A nanobody aimed at this site on a bacterial DUF222 domain-containing protein faces a mixed surface. The site is mostly helical, with hydrophobic side chains lying among charged ones, so a binder must cover the greasy patches without burying a charge that has no partner.

The target sequence is: MARSVERMIGYGKLLADLAESGCPVCRGSVGAAARYLESLLWENVNDAEVREGLRRDHGFCREHSLALLQVAAARSEALGVAILYEDLLDHIEQEIVTVGASSRRRPSRSWLNMRSGPSCRACTVADDVAVNYLRIIATSEPDTDLDRHLGGAALCFPHFSRGLEIRGLDHERLEAVYLRGSVSIRAELRRLIDHADYRRADEPLGNEKDAWARAVHLVVGSPVYGAVAESGS

The starting nanobody is: EVQLVESGGGLVQPGGSLRLSCAASGFTFSNYDMSWVRQAPGKGLEWVSYINDKGDVANYADSVKGRFTISRDNSKNTLYLQMNSLRAEDTASYYCARIHLVLPEIDVWGQGTLVTVSS

A model of the two together, with the target as the first chain:
């Protein structure tokens, strides 16, 4: 019973992310990571489990660290970052001193391997949403309402590939969804190229005018909140 | 403390209309997707409707499409459900539900408001 409600909520969230162009899985996962970082800065900077996780991971991966700066700048929330990173920097400094003292002649392998652990917490949040969406997409059937919404979207190659790693999903269905979007975008690119060359220069462009950017995102996925825009403060 | 408080339920004749409200407090309402869930007497939970954080995308269960409209006013921290063309099978307790920021699950429930559709 609760799983039935959760399934319909997941479907609703996916439909919301299908309302715009591009990969709905990227939109959902990037959005979830951004909301997680927002909630962290606003509500959870003093949470012991959050801090212990950040100490273990040495913060977030590069991309989610840059997203954290964007989130903080957008909300004028420098204090949250300061609180988290004061603790984190102190922890890293203590690790360096401890490792240095015990490994003065030869650094231990445990220190050198500290970053080899799991992905950052924001990556995990993004992946949890991605997996949920991929399960829903893999259960879609042709000519249903969901399938029609998927027809206007483009599952990106990285999330298609992620879906192939999940046991029990209908990989052929995921392949069909990816290929449909890929073929459509490639046709739009052909029309854009032809329009630029001469033979159709007087015909108006439709959706093809941004196909070049959509094709790049199809191959690599959407950026994680983008690069930090400001030059320092 | 996080709270959701429903109101607007009551007795209504078949074909009638009701508007449910849900007042949210203790959290940043505009950050959360929201849902209505109902439970008919002696029955399990049934998802009714979903609305995203901005309020520009909404979905409905097939049983209520065309008759119910979900909406939100983020400036008033309030979620709404407009119920038209009510039927006896719409009789249920209606719950306002906050959806988790990350997972497709409900993390906060209201106490519910009873809607009875009876001639």
């Amino acid at each position: 019973m609760a799983r039935s409600v959760e399934r319909m909520i997941g479907y609703g969230k996916l439909l919301a992310d299908l309302a715009e162009s591009g990969c709905p899985v990227c939109r959902g996962s990037v959005g979830a990571a951004a909301r997680y970082l927002e909630s962290l800065l606003w509500e959870n900077v003093n949470d012991a489990e959050v801090r212990e996780g950040l100490r273990r991971d040495h913060g977030f991966c590069r991309e989610h660290s840059l997203a954290l700066l964007q989130v903080a700048a957008a909300r004028s929330e420098a204090l949250g970052v300061a609180i988290l990173y004061e603790d984190l920097l102190d922890h890293i400094e203590q690790e360096i001193v401890t490792v240095g003292a015990s490994s003065r002649r030869r650094p231990s392998r445990s220190w050198l391997n500290m970053r080899s652990g799991p992905s950052c917490r924001a990556c995990t949040v993004a992946d949890d949403v991605a997996v949920n969406y991929l399960r829903i997409i893999a259960t879609s059937e042709p000519d249903t309402d969901l399938d029609r919404h998927l027809g206007g979207a483009a599952l990106c190659f990285p999330h298609f590939s992620r879906g192939l790693e999940i046991r029990g999903l209908d990989h052929e269905r995921l392949e069909a969804v990816y290929l449909r979007g890929s073929v459509s975008i490639r046709a739009e690119l052909r029309r854009l190229i032809d329009h630029a060359d001469y033979r159709r220069a007087d015909e108006p462009l439709g959706n093809e005018k941004d196909a070049w950017a959509r094709a790049v995102h199809l191959v690599v996925g959407s950026p994680v909140y983008g690069a930090v825009a400001e030059s320092g403060s | 403390e996080v709270q959701l408080v429903e109101s607007g339920g009551g007795l209504v004749q078949p074909g009638g209309s009701l508007r449910l409200s849900c007042a949210a407090s203790g959290f940043t309402f505009s950050n959360y997707d929201m849902s209505w869930v109902r439970q008919a007497p002696g029955k399990g939970l049934e998802w009714v409707s979903y609305i995203n954080d901005k309020g520009d995308v909404a979905n409905y269960a097939d049983s209520v499409k065309g008759r119910f409209t979900i909406s939100r006013d983020n400036s008033k921290n309030t979620l709404y459900l407009q119920m038209n063309s009510l039927r006896a099978e719409d009789t249920a307790s209606y719950y306002c539900a906050r959806i988790h920021l990350v997972l497709p699950e409900i993390d906060v429930w209201g106490q519910g408001t009873l809607v009875t559709v009876s001639s």

None of these binders has been made or assayed, and both the structures and the outcomes are computed. Numbering runs sequentially along each chain, not by an antibody scheme. Each mutant is built on and compared with the template, the best design so far.

The first mutant combines V57K in CDR2 with I99V in CDR3, and in the prediction the pair seems to diminish affinity. In the template, V57 rests against target A16 and I99 against target I9. The mutant has no reliably modelled binding position. A charge on a nonpolar patch or a shortened side chain could each be costly, but their effects cannot be separated.

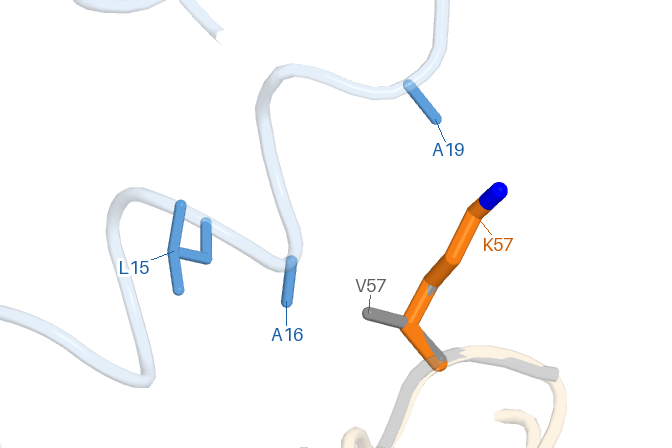
V57K is shown near target L15, A16 and A19, with the old side chain gray, the new one orange and target residues blue. Each close-up shows one of several predicted models, with close polar atoms joined by dashes; the discussion ignores those that don't recur across predictions.

It is through Y50F in CDR2 that the binder is next modified, and its predicted affinity holds steady. Either ring lies against target G12 and K13, which suggests that the hydroxyl is dispensable. Binder W47 picks up a contact with target V5, but the template stays unchanged.

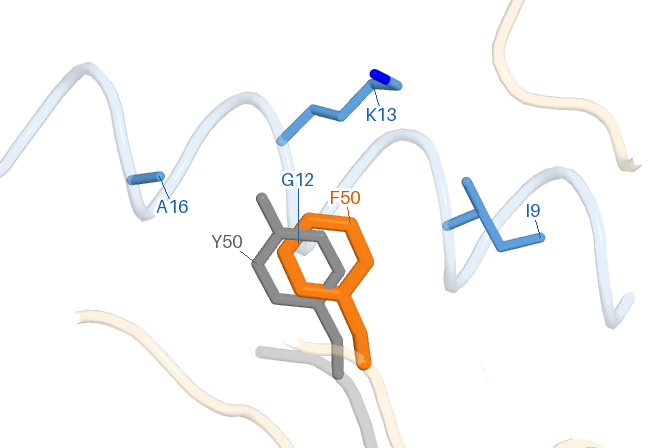
Y50F is shown beside target I9, G12, K13 and A16.

With Y50F and the CDR3 substitution L103W in place, the binder is predicted to outperform the template. F50 keeps the tyrosine's contacts. Whereas L103 only grazes target K13 and D128, the larger W103 settles against D128. The backbone of binder H100 also gains a hydrogen bond to target K13, and W47 again meets target V5. Since Y50F alone is neutral, L103W probably supplies the gain, at least alongside F50. Both substitutions enter the template.

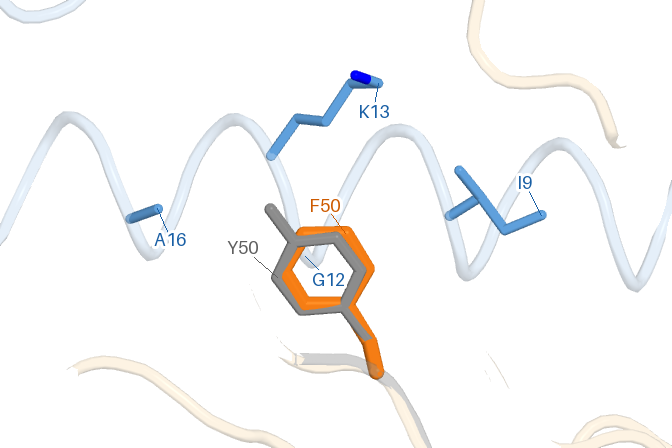
Y50F, one of this mutant's two substitutions, is shown with target I9, G12, K13 and A16.

Relative to the new template, W103R makes the nanobody an equivalent binder in the model. Arginine gives up the tryptophan's packing against target D128 and merely brushes K13 and D128, forming no salt bridge. Leucine's contacts are just as faint, so the contacts do not explain why arginine does as well as tryptophan. W103 stays.

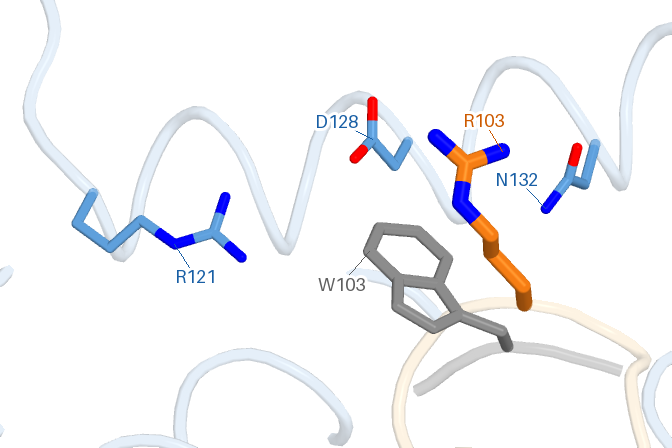
W103R is shown near target R121, D128 and N132.

Y32S in CDR1, together with F50M, leaves the binder's predicted hold on the target as it was. Y32 hardly reaches target E43 and serine makes no lasting contact, so there is probably little to lose. The flexible M50 still covers target G12 and K13 and also reaches I9. Neither substitution is kept.

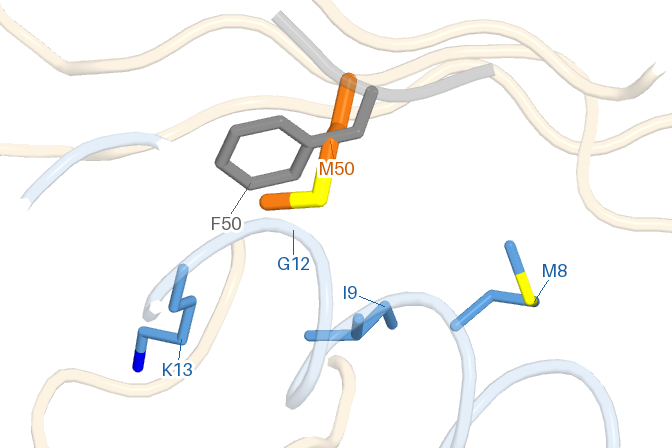
F50M is shown against target M8, I9, G12 and K13.

N59I in CDR2 seems to enhance computed affinity. The template's asparagine leans on target L15, while isoleucine spreads across Y11, G12 and L15. A branched hydrocarbon plausibly suits this patch, where a glycine leaves room between an aromatic ring and a leucine. I59 joins the template.

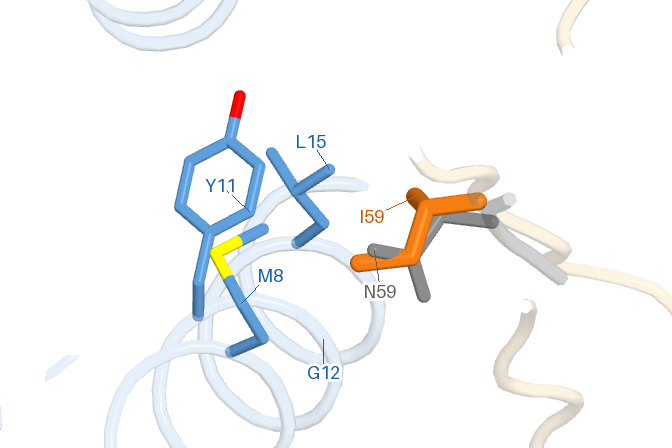
N59I is shown with target M8, Y11, G12 and L15.

The binder is then modified through F50L, and its predicted affinity falls. Leucine still touches target K13 but no longer G12. Binder W47, N52 and V57 lose their contacts with target V5, A16 and L15, respectively, although binder L45 now meets V5. Tyrosine, phenylalanine and methionine all reach G12, so covering the helix backbone at this glycine may be what position 50 is for. F50 stays.

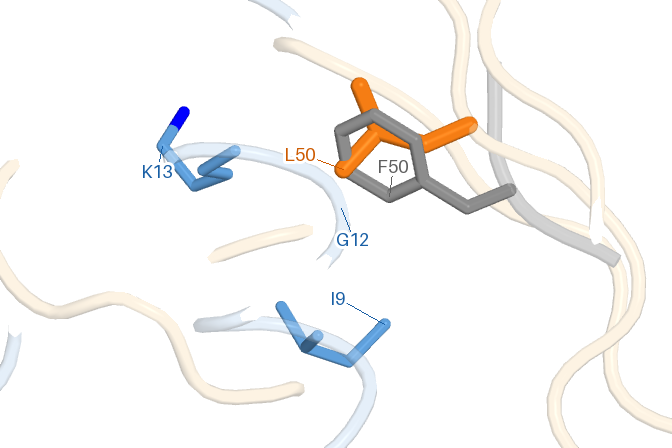
F50L is shown beside target I9, G12 and K13.

With L101W in place in CDR3, the binder is expected to match the template. L101 lies against target R35 and hydrogen bonds to it through the backbone. Tryptophan touches both R35 and Y36 but lacks that bond, so the gain and the loss may cancel. L101 is retained.

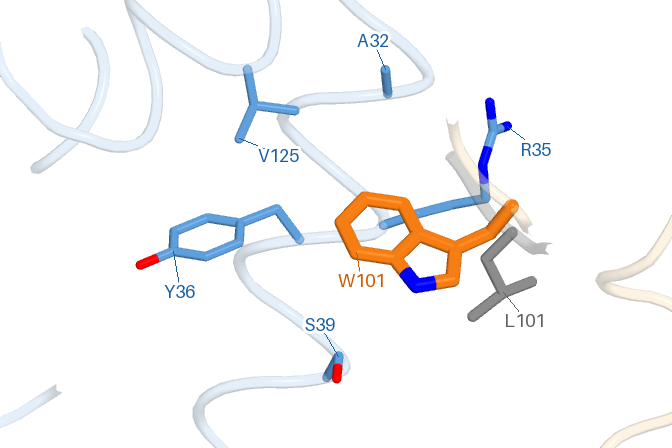
L101W is shown among target A32, R35, Y36, S39 and V125.

Relative to the template, D33Y in CDR1 plus the reversion F50Y makes the nanobody a far poorer predicted binder. In the template, D33 forms a salt bridge with target K13, and F50 covers G12 and K13. The mutant cannot be placed on the target with confidence. Because tyrosine is tolerated at position 50 in the starting design, the loss of the lysine's acidic partner is the likelier cause, though D33Y is not tried alone. Both are discarded.

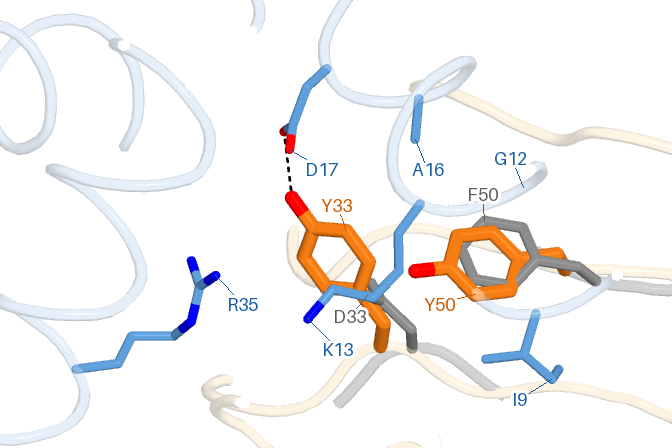
D33Y and F50Y are shown with target I9, G12, K13, A16, D17 and R35.

I99M leaves the modelled hold much looser than the template's. Methionine keeps the isoleucine's contact with target I9 and adds K13, but the whole binder shifts. Binder W47 trades target V5 for G12, F50 and I59 take over target A16 from N52, and V57 loses target L15. The compact, branched isoleucine may seat the binder better, and it stays. An extra local contact is no guarantee of a better interface.

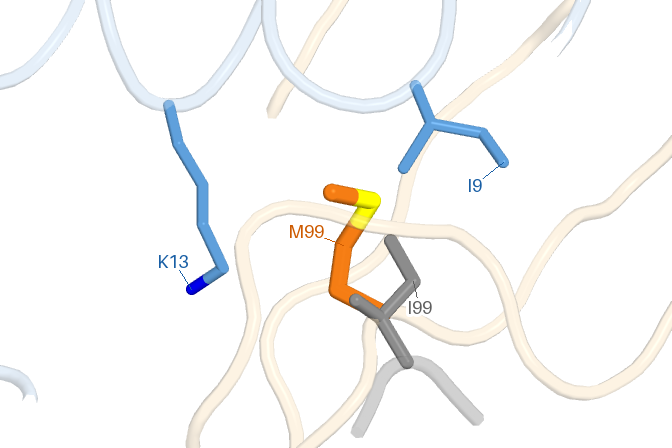
I99M is shown next to target I9 and K13.

V57L combined with I99M seems to diminish predicted affinity sharply. The template's V57 touches target L15 and A16, and its I99 touches I9, but no dependable arrangement emerges for the mutant. I99M is already very damaging alone, so all that can be said of V57L is that it offers no rescue. The template is unchanged.

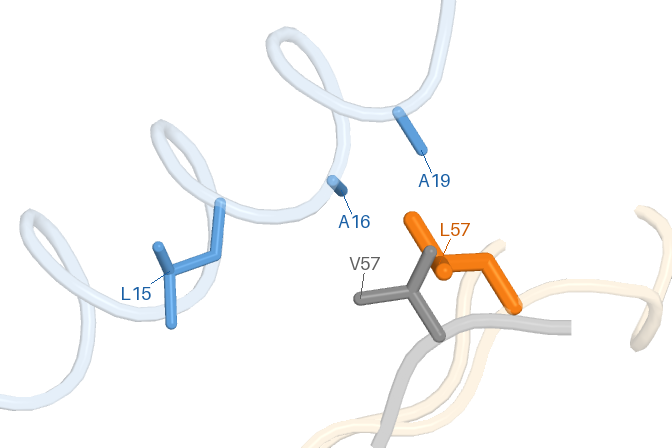
V57L is shown near target L15, A16 and A19.

It is through N31I that CDR1 is modified next, and computed affinity holds steady. Asparagine skims target R75 and isoleucine skims R35, as befits a position at the rim of the interface. A salt bridge appears between binder D53 and target R35 without evident benefit, and N31 stays.

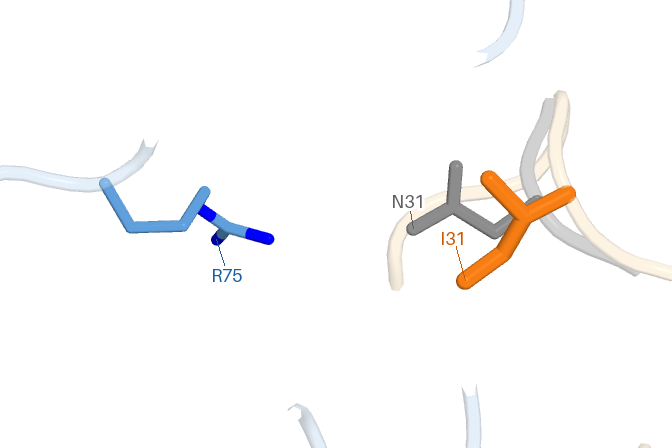
N31I is shown with target R75.

With I99Y and V102W in place in CDR3, the binder matches the template in the prediction. Position 99 moves from target I9 to K13, while position 102 extends from target Y36 to touch A32, R35 and V125 as well. The binder shifts, so that its V37 and L45 meet target I9 and its D33 forms a salt bridge with target R35. Meanwhile its W47, N52 and V57 let go of target V5, A16 and L15. These exchanges may balance out, and neither substitution is carried forward.

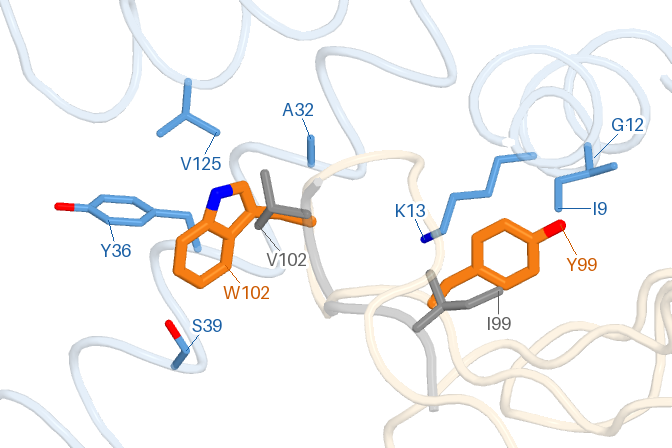
I99Y and V102W are shown with target residues including I9, K13, A32, Y36 and V125.

Relative to the template, V102I makes the nanobody a better predicted binder. Valine touches only target Y36, whereas isoleucine reaches R35, Y36 and V125. One extra carbon probably fills space among these side chains while preserving the branched shape. I102 is kept.

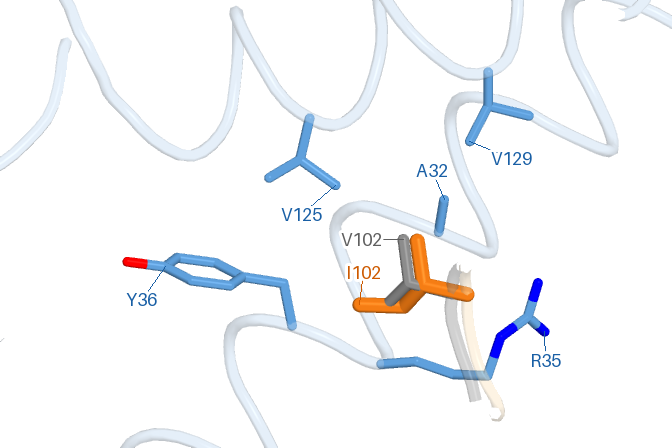
V102I is shown among target A32, R35, Y36, V125 and V129.

The best design overall carries Y50F, N59I, V102I and L103W. Its interface is modelled with confidence, and it is predicted to bind far better than the starting nanobody.

Its sequence is: EVQLVESGGGLVQPGGSLRLSCAASGFTFSNYDMSWVRQAPGKGLEWVSFINDKGDVAIYADSVKGRFTISRDNSKNTLYLQMNSLRAEDTASYYCARIHLIWPEIDVWGQGTLVTVSS

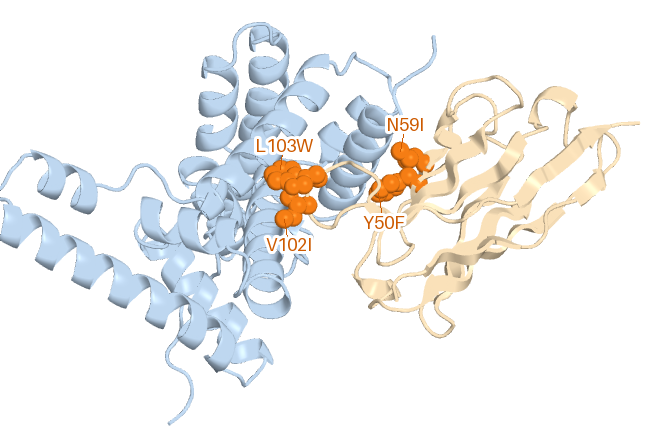
The final complex is shown with the target pale blue, the binder pale orange and the substituted side chains as orange spheres.

For this target, the predictions favor well-fitted hydrophobic side chains around a few polar links. In CDR2, they favor isoleucine at 59 for the target's Y11, G12 and L15 patch, with valine retained at 57 beside it. Position 50 does best with an aromatic ring or methionine that covers target G12. In CDR3, they favor isoleucine at 99 against target I9, and isoleucine at 102 against target R35, Y36 and V125. Position 103 appears to prefer something larger than leucine, with tryptophan and arginine serving about equally. The polar links in the best design include salt bridges from binder D33 to target K13 and from binder K65 to target D145, and backbone hydrogen bonds from CDR3 to target K13 and R35.

The predictions argue against leucine at 50 and especially methionine at 99. Less certainly, since the evidence comes from paired substitutions, they also discourage tyrosine in place of the acid at 33, and lysine at 57 together with valine at 99. The substitutions tried at rim positions 31 and 32, like added bulk at 101, bring no predicted gain.